The target was a bacterial HU domain-containing protein.

Target sequence: MGEQSVQSLLPRVVPGKTVDKQEMIEHIKERTGFHKSDIVAMLAEIEDTLLHFLKMGRPVRLEGIGLFTTSVRLNGEVKVHFRLETHLKEQLNLSGAYTGQIKNKNHIGKSLADLQQIAQSNGGSS

Starting minibinder sequence: SDDDKAIFYMSMYQGFFLTNRFKRNPTKKTEKKLLKYLKKAKKRLKKRGMTGKFKKMIREFAKYVKKVSPKLAKKLKKLVKKVKK

Predicted complex (target, then binder):
Amino acid sequence: MGEQSVQSLLPRVVPGKTVDKQEMIEHIKERTGFHKSDIVAMLAEIEDTLLHFLKMGRPVRLEGIGLFTTSVRLNGEVKVHFRLETHLKEQLNLSGAYTGQIKNKNHIGKSLADLQQIAQSNGGSS
Amino acid sequence: SDDDKAIFYMSMYQGFFLTNRFKRNPTKKTEKKLLKYLKKAKKRLKKRGMTGKFKKMIREFAKYVKKVSPKLAKKLKKLVKKVKK
Repeated sequence: MGEQSVQSLLPRVVPGKTVDKQEMIEHIKERTGFHKSDIVAMLAEIEDTLLHFLKMGRPVRLEGIGLFTTSVRLNGEVKVHFRLETHLKEQLNLSGAYTGQIKNKNHIGKSLADLQQIAQSNGGSS
Repeated sequence: SDDDKAIFYMSMYQGFFLTNRFKRNPTKKTEKKLLKYLKKAKKRLKKRGMTGKFKKMIREFAKYVKKVSPKLAKKLKKLVKKVKK
């Protein structure tokens, strides 16, 4: 067993299974009572509208979700940037609100020195 | 038409957003924003012959907020009753 680096001890999200289009649509349908076909069409119209304005270089705000902007690299590649709306950031960080799996969750709040010491202790394990 | 579909579904998106904002934070401000928007959506959708879709949308929003605000649910039901064919 080699020594663990401090990087391997940092808290990090363990992603759950990706919510695909079908699961998204069923969730919205159950919460709102809209027909599935209406929800599919709404999502498609949002996609079409987003692409339409981004191609024109216009930032797109999806109120309640965030802001999409574009930039260009020296090689001509257009990049898209996304900034989440503040209220969503705040809701995710309310005490107890985030329920996703976090690797090394017990290391949240520790100093770099604390983690370095833990890494040294773990390095002798087999 | 494609324009009519876009107008309806963007109205549904914004209406759902404002309804959800009210449900999370039921204040006079969030209620006023929702009702103001839905009254505009009513005129727009009626003009395009989508009164039935508007009525259905509003009934679902009323159900969605009923536990939080029976008063707002009542106002939304009144908005539907004033819509004629």

Every structure described here, and every gain or loss, was computed rather than measured.

## Step 1: E60Q

The edit E60Q, in helix 3 of the binder, was predicted to be advantageous. The starting design could not be placed reliably on the target, whereas in the variant Q60 formed a hydrogen bond to the backbone of target G33 and lay against target F34. Glutamine has about the reach of glutamate but is uncharged and can donate hydrogen bonds, which probably suited this loop better. The variant became the parent, the design on which further edits were made.

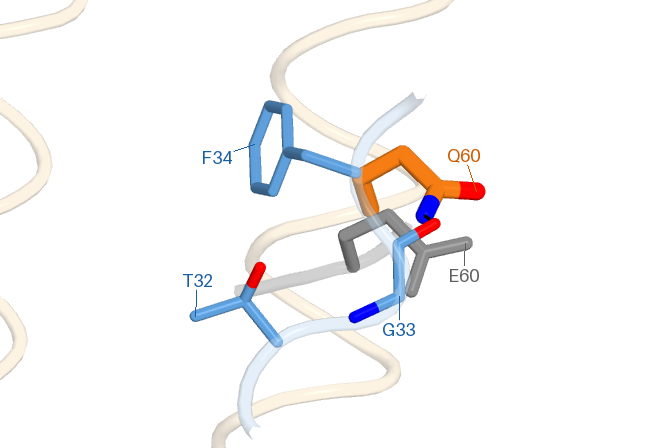
E60Q beside target T32, G33 and F34, with the old side chain in gray, the new one in orange and target residues in blue. Only one of the repeated predictions is pictured each time, with dashes for its possible hydrogen bonds; some don't hold up in repeat predictions, and the text doesn't count them.

## Step 2: Y9I

Y9I, in helix 1, was predicted to be severely damaging. The parent's Y9 hydrogen-bonded to target D38 and lay across D38, A41, M42 and E45 of a target helix. With isoleucine, no dependable binding mode emerged. This shorter, branched side chain has neither the flat ring nor the hydroxyl, and either loss could have mattered.

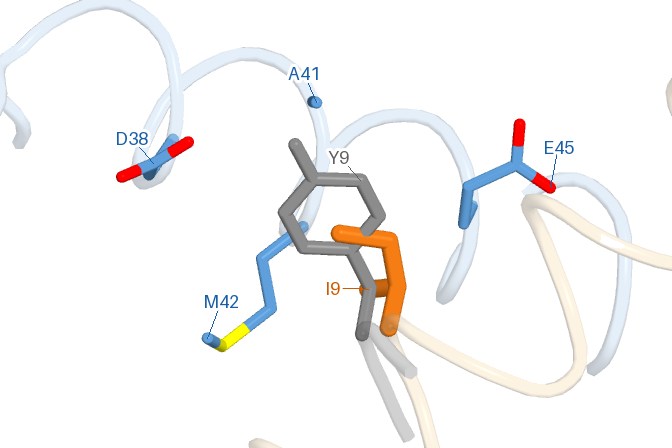
Y9I with target D38, A41, M42 and E45.

## Step 3: Y9R+M12I+Q14R

Together, the helix 1 edits Y9R+M12I+Q14R were predicted to be highly damaging. Besides Y9, they replaced M12, which rested against target F34, D38 and M42, and Q14, which hydrogen-bonded to target E63. Arginines might seem suited to such acidic neighbors, but the binder's placement became uncertain. The harm could not be assigned to any one edit.

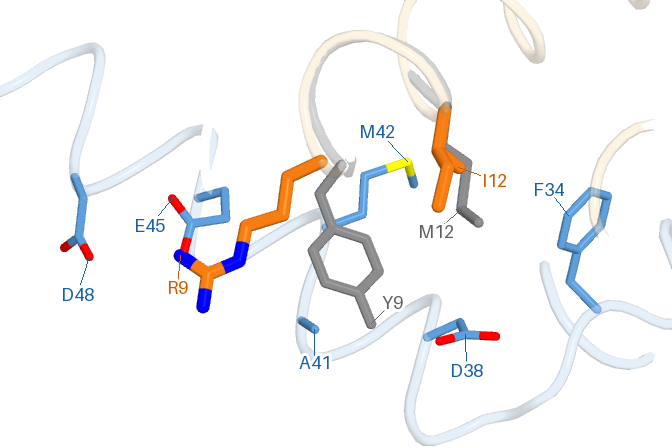
Y9R+M12I, with the variant overlaid on the parent's pose, near target F34, D38, A41, M42, E45 and D48.

## Step 4: Y13F

A strongly damaging effect was predicted for Y13F. In helix 1 of the parent, Y13 sat among the hydrophobic target residues M42, I46, L62 and I65 and hydrogen-bonded to the backbone of target E63. Phenylalanine kept the ring, yet the variant had no well-defined position on the target. The hydroxyl therefore appeared to anchor the ring in this patch.

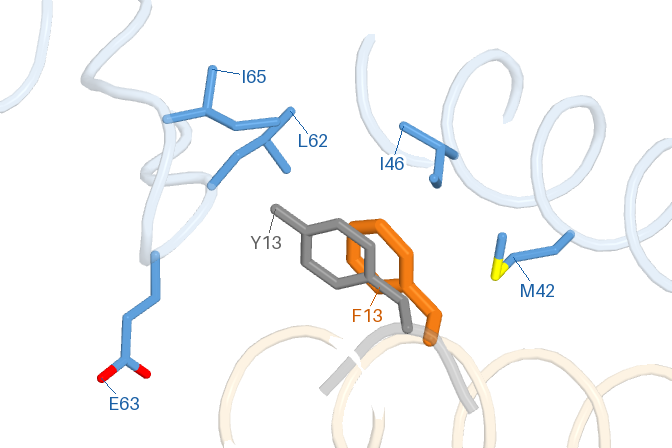
Y13F among target M42, I46, L62, E63 and I65.

## Step 5: Y9F

The edit Y9F was predicted to be severely damaging. It preserved an aromatic ring but removed the hydroxyl that bonded to target D38, and the complex could no longer be modelled with confidence. Read alongside Y9I, this suggested that hydrophobic bulk at position 9 was insufficient without the polar tip.

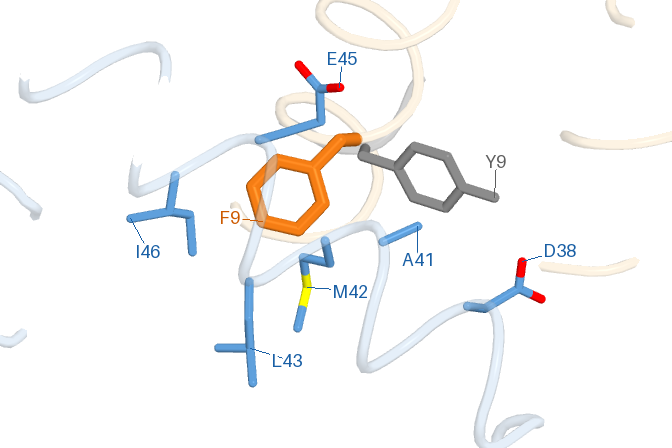
Y9F, overlaid on the parent's pose, with target D38, A41, M42, L43, E45 and I46.

## Step 6: Y64W

In helix 3, Y64W was predicted to be advantageous. The tyrosine had contacted target R31 and T32, while the tryptophan lay against T32 and F34. Elsewhere, binder F16 reached target I28, and binder Q60 settled against target H35, moving its hydrogen bond from the backbone of G33 to that of H35. Binder M57 lost contact with target F34. The larger indole ring may have seated the binder better around this loop. The design carrying E60Q+Y64W became the parent.

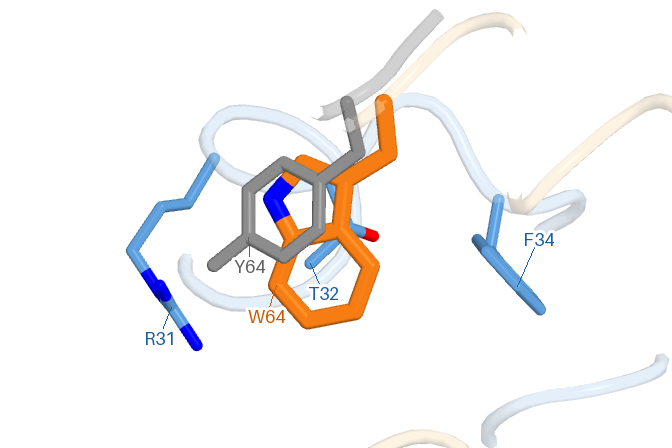
Y64W next to target R31, T32 and F34.

## Step 7: A6S

A6S, in helix 1, was predicted to be damaging. Alanine only grazed target E45, and serine grazed E45 and T49 without gaining a hydrogen bond to either. Binder Q60 also lost its hold on target H35, although binder K23 moved away from the like charge of target R31. A hydroxyl with no partner on the target may have been a liability, but such faint local contacts did not clearly explain the result.

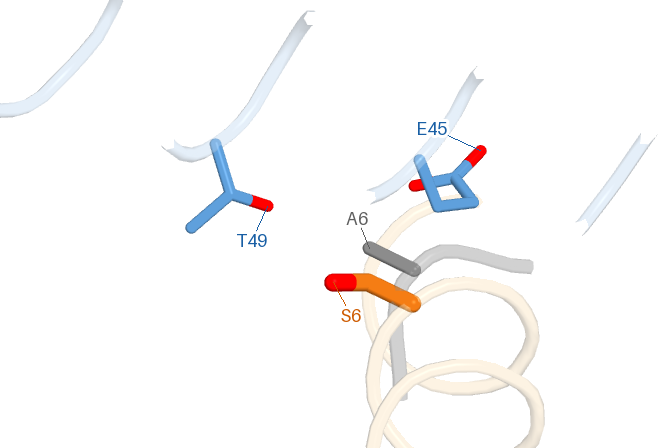
A6S near target E45 and T49.

## Step 8: N20D

The prediction for N20D, also in helix 1, was strongly damaging. The parent's N20 hydrogen-bonded to target R31. Aspartate could in principle have formed a salt bridge with that arginine, but it made no lasting contact with the target, and binder Q60 again parted from target H35. The neutral amide seemed to fit where a complementary charge did not.

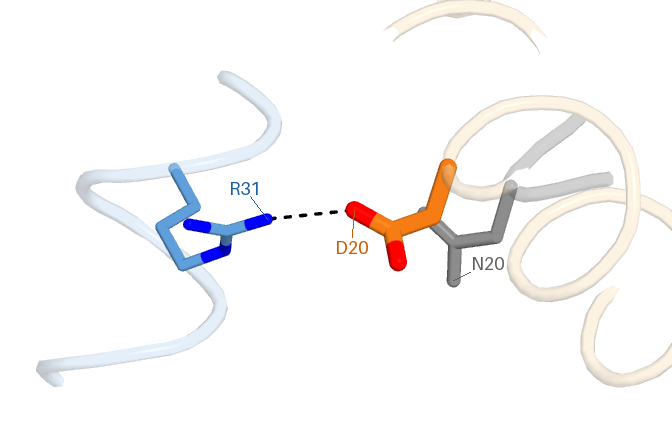
N20D with target R31.

## Step 9: F16L

The helix 1 edit F16L was predicted to be damaging. Phenylalanine spanned target I28, T32, F34 and M42, and leucine kept all but I28. Binder M57 regained target F34, while binder Q60 lost target H35. Leucine preserved the hydrophobic character of the position but was probably too small to fill the site as well.

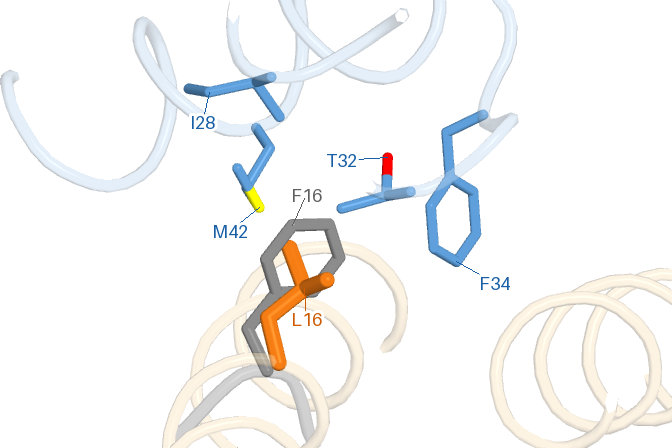
F16L among target I28, T32, F34 and M42.

## Step 10: W64F

W64F was predicted to be highly damaging. Where tryptophan had covered target T32 and F34, phenylalanine touched only T32. The contacts of binder F16 with target I28 and of binder Q60 with target H35, which had arrived with tryptophan, disappeared. New contacts of binder M10 with target E45 and binder M57 with target F34 did not compensate. As the smallest aromatic tried here, and the only one without a polar group, phenylalanine may have matched this surface least well.

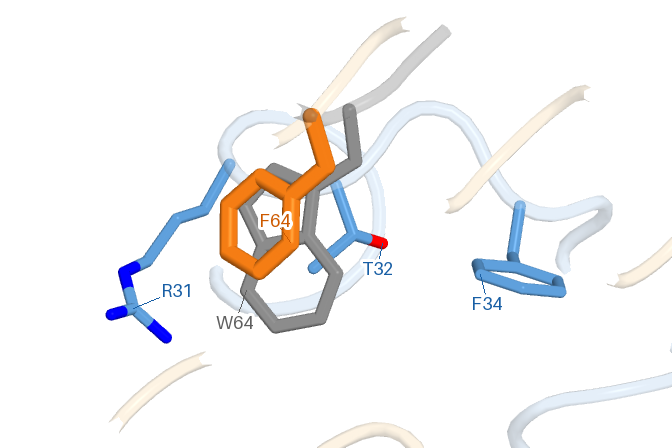
W64F beside target R31, T32 and F34.

## Step 11: Y13F

Repeated on the parent that now carried W64, Y13F was again predicted to be strongly damaging. Here Y13 contacted target M42, I46 and I65 and still bonded to the backbone of target E63. Without the hydroxyl, the binder once more lacked a reliable placement. The gain in helix 3 had evidently not made this anchor dispensable.

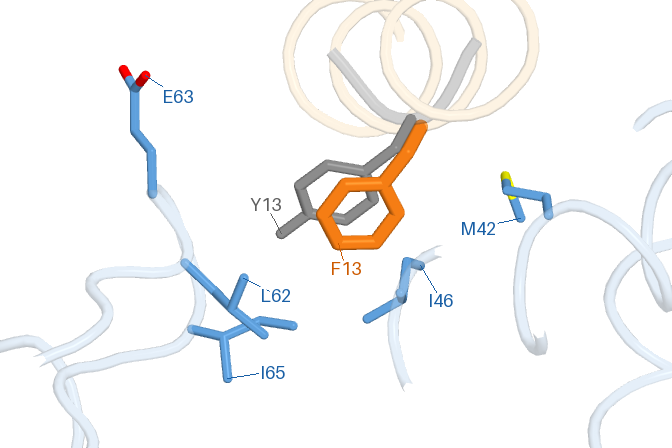
Y13F with target M42, I46, L62, E63 and I65.

## Step 12: A6V+M10I+Q14R

The combination A6V+M10I+Q14R was predicted to be severely damaging. In the parent, A6 brushed target E45, M10 lay against target I46 and Q14 hydrogen-bonded to target E63. No convincing complex was obtained for the variant. Valine and isoleucine branch close to the backbone and may have fitted helix 1 poorly. Q14R had also been part of step 3, but it was not tested alone, so its share remained unknown.

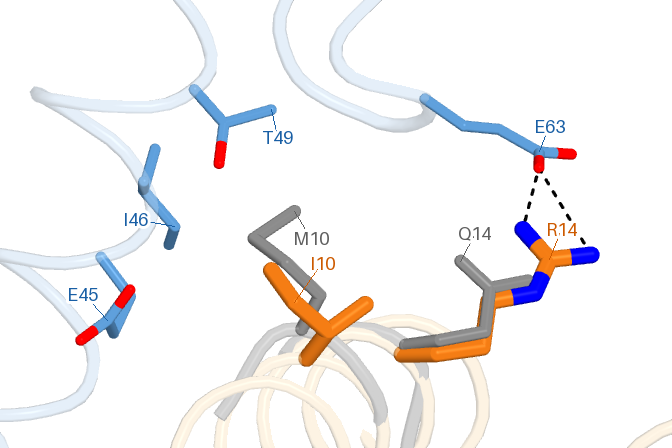
M10I+Q14R near target E45, I46, T49 and E63.

## Step 13: Y9A

Truncation by Y9A was predicted to be highly damaging. A methyl group could neither bond to target D38 nor replace the ring across target A41, M42 and E45, and the binder's position became uncertain. As with isoleucine and phenylalanine, the result pointed to a need for the complete tyrosine side chain.

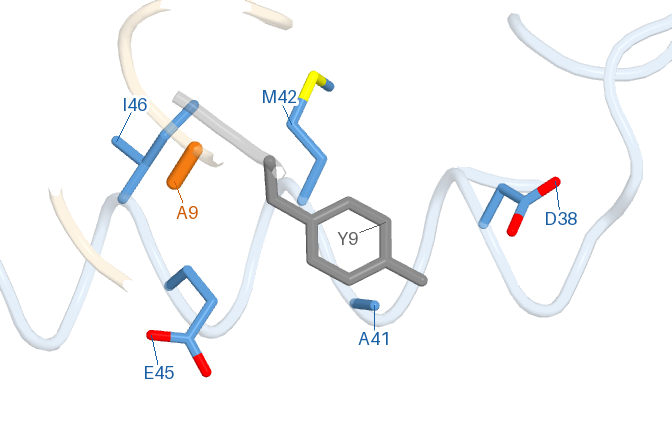
Y9A with target D38, A41, M42, E45 and I46.

## Step 14: Y9M+F17H+F61V

For Y9M+F17H+F61V, the predicted effect was strongly damaging. Along with Y9, the edits replaced F17 in helix 1, which rested on target E63 and G64, and F61 in helix 3, which met target F34. The variant had no trustworthy binding mode. Losing Y9 might have been enough, judging from the single edits there, so little could be concluded about F17H or F61V.

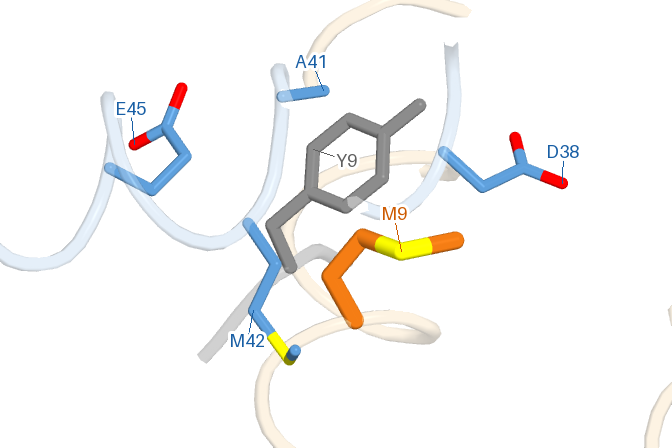
Y9M beside target D38, A41, M42 and E45.

## Step 15: A6F

A6F was predicted to be severely damaging. Alanine had only skimmed target E45, whereas phenylalanine pressed against target T49. However, binder Y13 lost its hydrogen bond to the backbone of target E63, and binder Q60 lost target H35. The bulky ring probably shifted the binder, gaining a peripheral contact at the expense of more important ones.

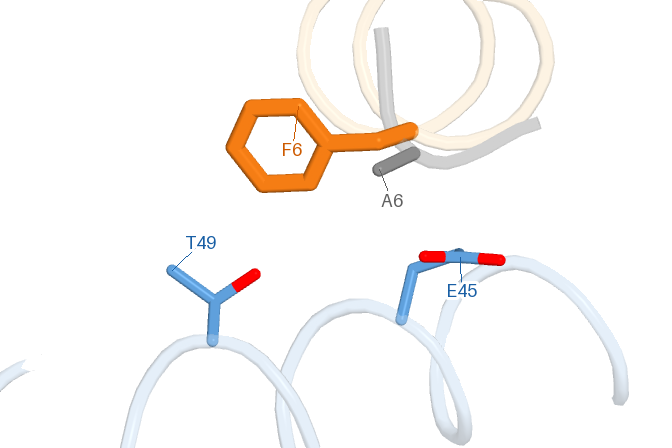
A6F near target E45 and T49.

## Step 16: K5R+R24D+K56R

The edits K5R+R24D+K56R were together predicted to be advantageous. In helix 1, K5 had scarcely reached target E45, but R5 lay against it and formed a salt bridge. In helix 3, K56 had grazed target H35 and D38, and R56 formed a salt bridge with D38. Position 24 only brushed target H87 before and after, while binder R21 gained contact with that histidine. Arginine's longer reach and broad charged group plausibly engaged the target's carboxylates better than lysine did, although no edit was isolated. All three were kept.

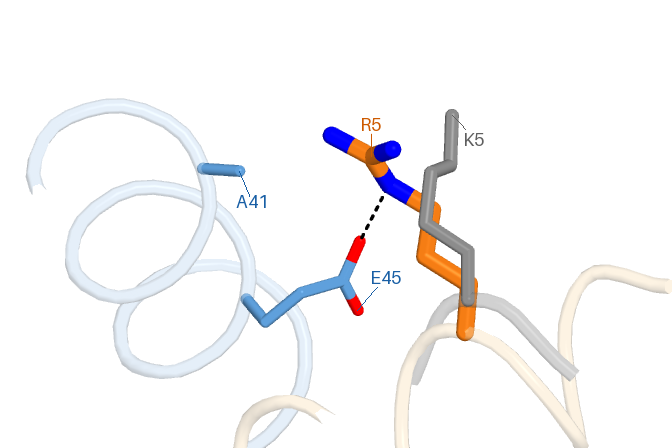
K5R with target A41 and E45.

## The resulting design

The best design carried K5R+R24D+K56R+E60Q+Y64W. This set was predicted to be highly advantageous relative to the start, and the interface was modelled with confidence.

Final sequence: SDDDRAIFYMSMYQGFFLTNRFKDNPTKKTEKKLLKYLKKAKKRLKKRGMTGKFKRMIRQFAKWVKKVSPKLAKKLKKLVKKVKK

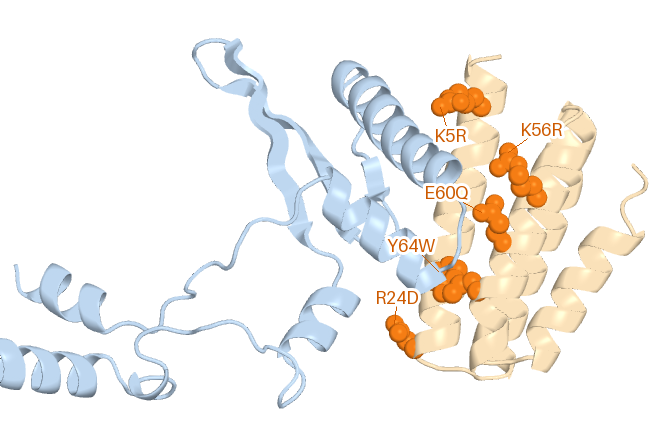
The final complex, with the target in pale blue, the binder in pale orange and side chains that differ from the start as orange spheres.

## What the predictions favored

The predictions favored an aromatic face on binder helix 1, secured by hydrogen bonds. Tyrosine was preferred at positions 9 and 13, where the rings flanked target M42 and the hydroxyls reached target D38 and the backbone of target E63. Position 16 favored phenylalanine over leucine, and position 20 favored neutral asparagine opposite target R31. Binder M10, M12, Q14, F17 and F61 also lined the interface, and R21 paired with target E85, but none was tested alone.

On helix 3, the predictions favored glutamine at position 60 against the target's G33 to H35 loop, and tryptophan at position 64 beside target T32. Arginines at positions 5 and 56, facing target E45 and D38, were favored as a set with D24. The changes to avoid were removing either tyrosine hydroxyl, shrinking the side chains at 16 or 64, placing an acid at 20 or 60, and replacing the small alanine at 6 with a polar or bulky residue.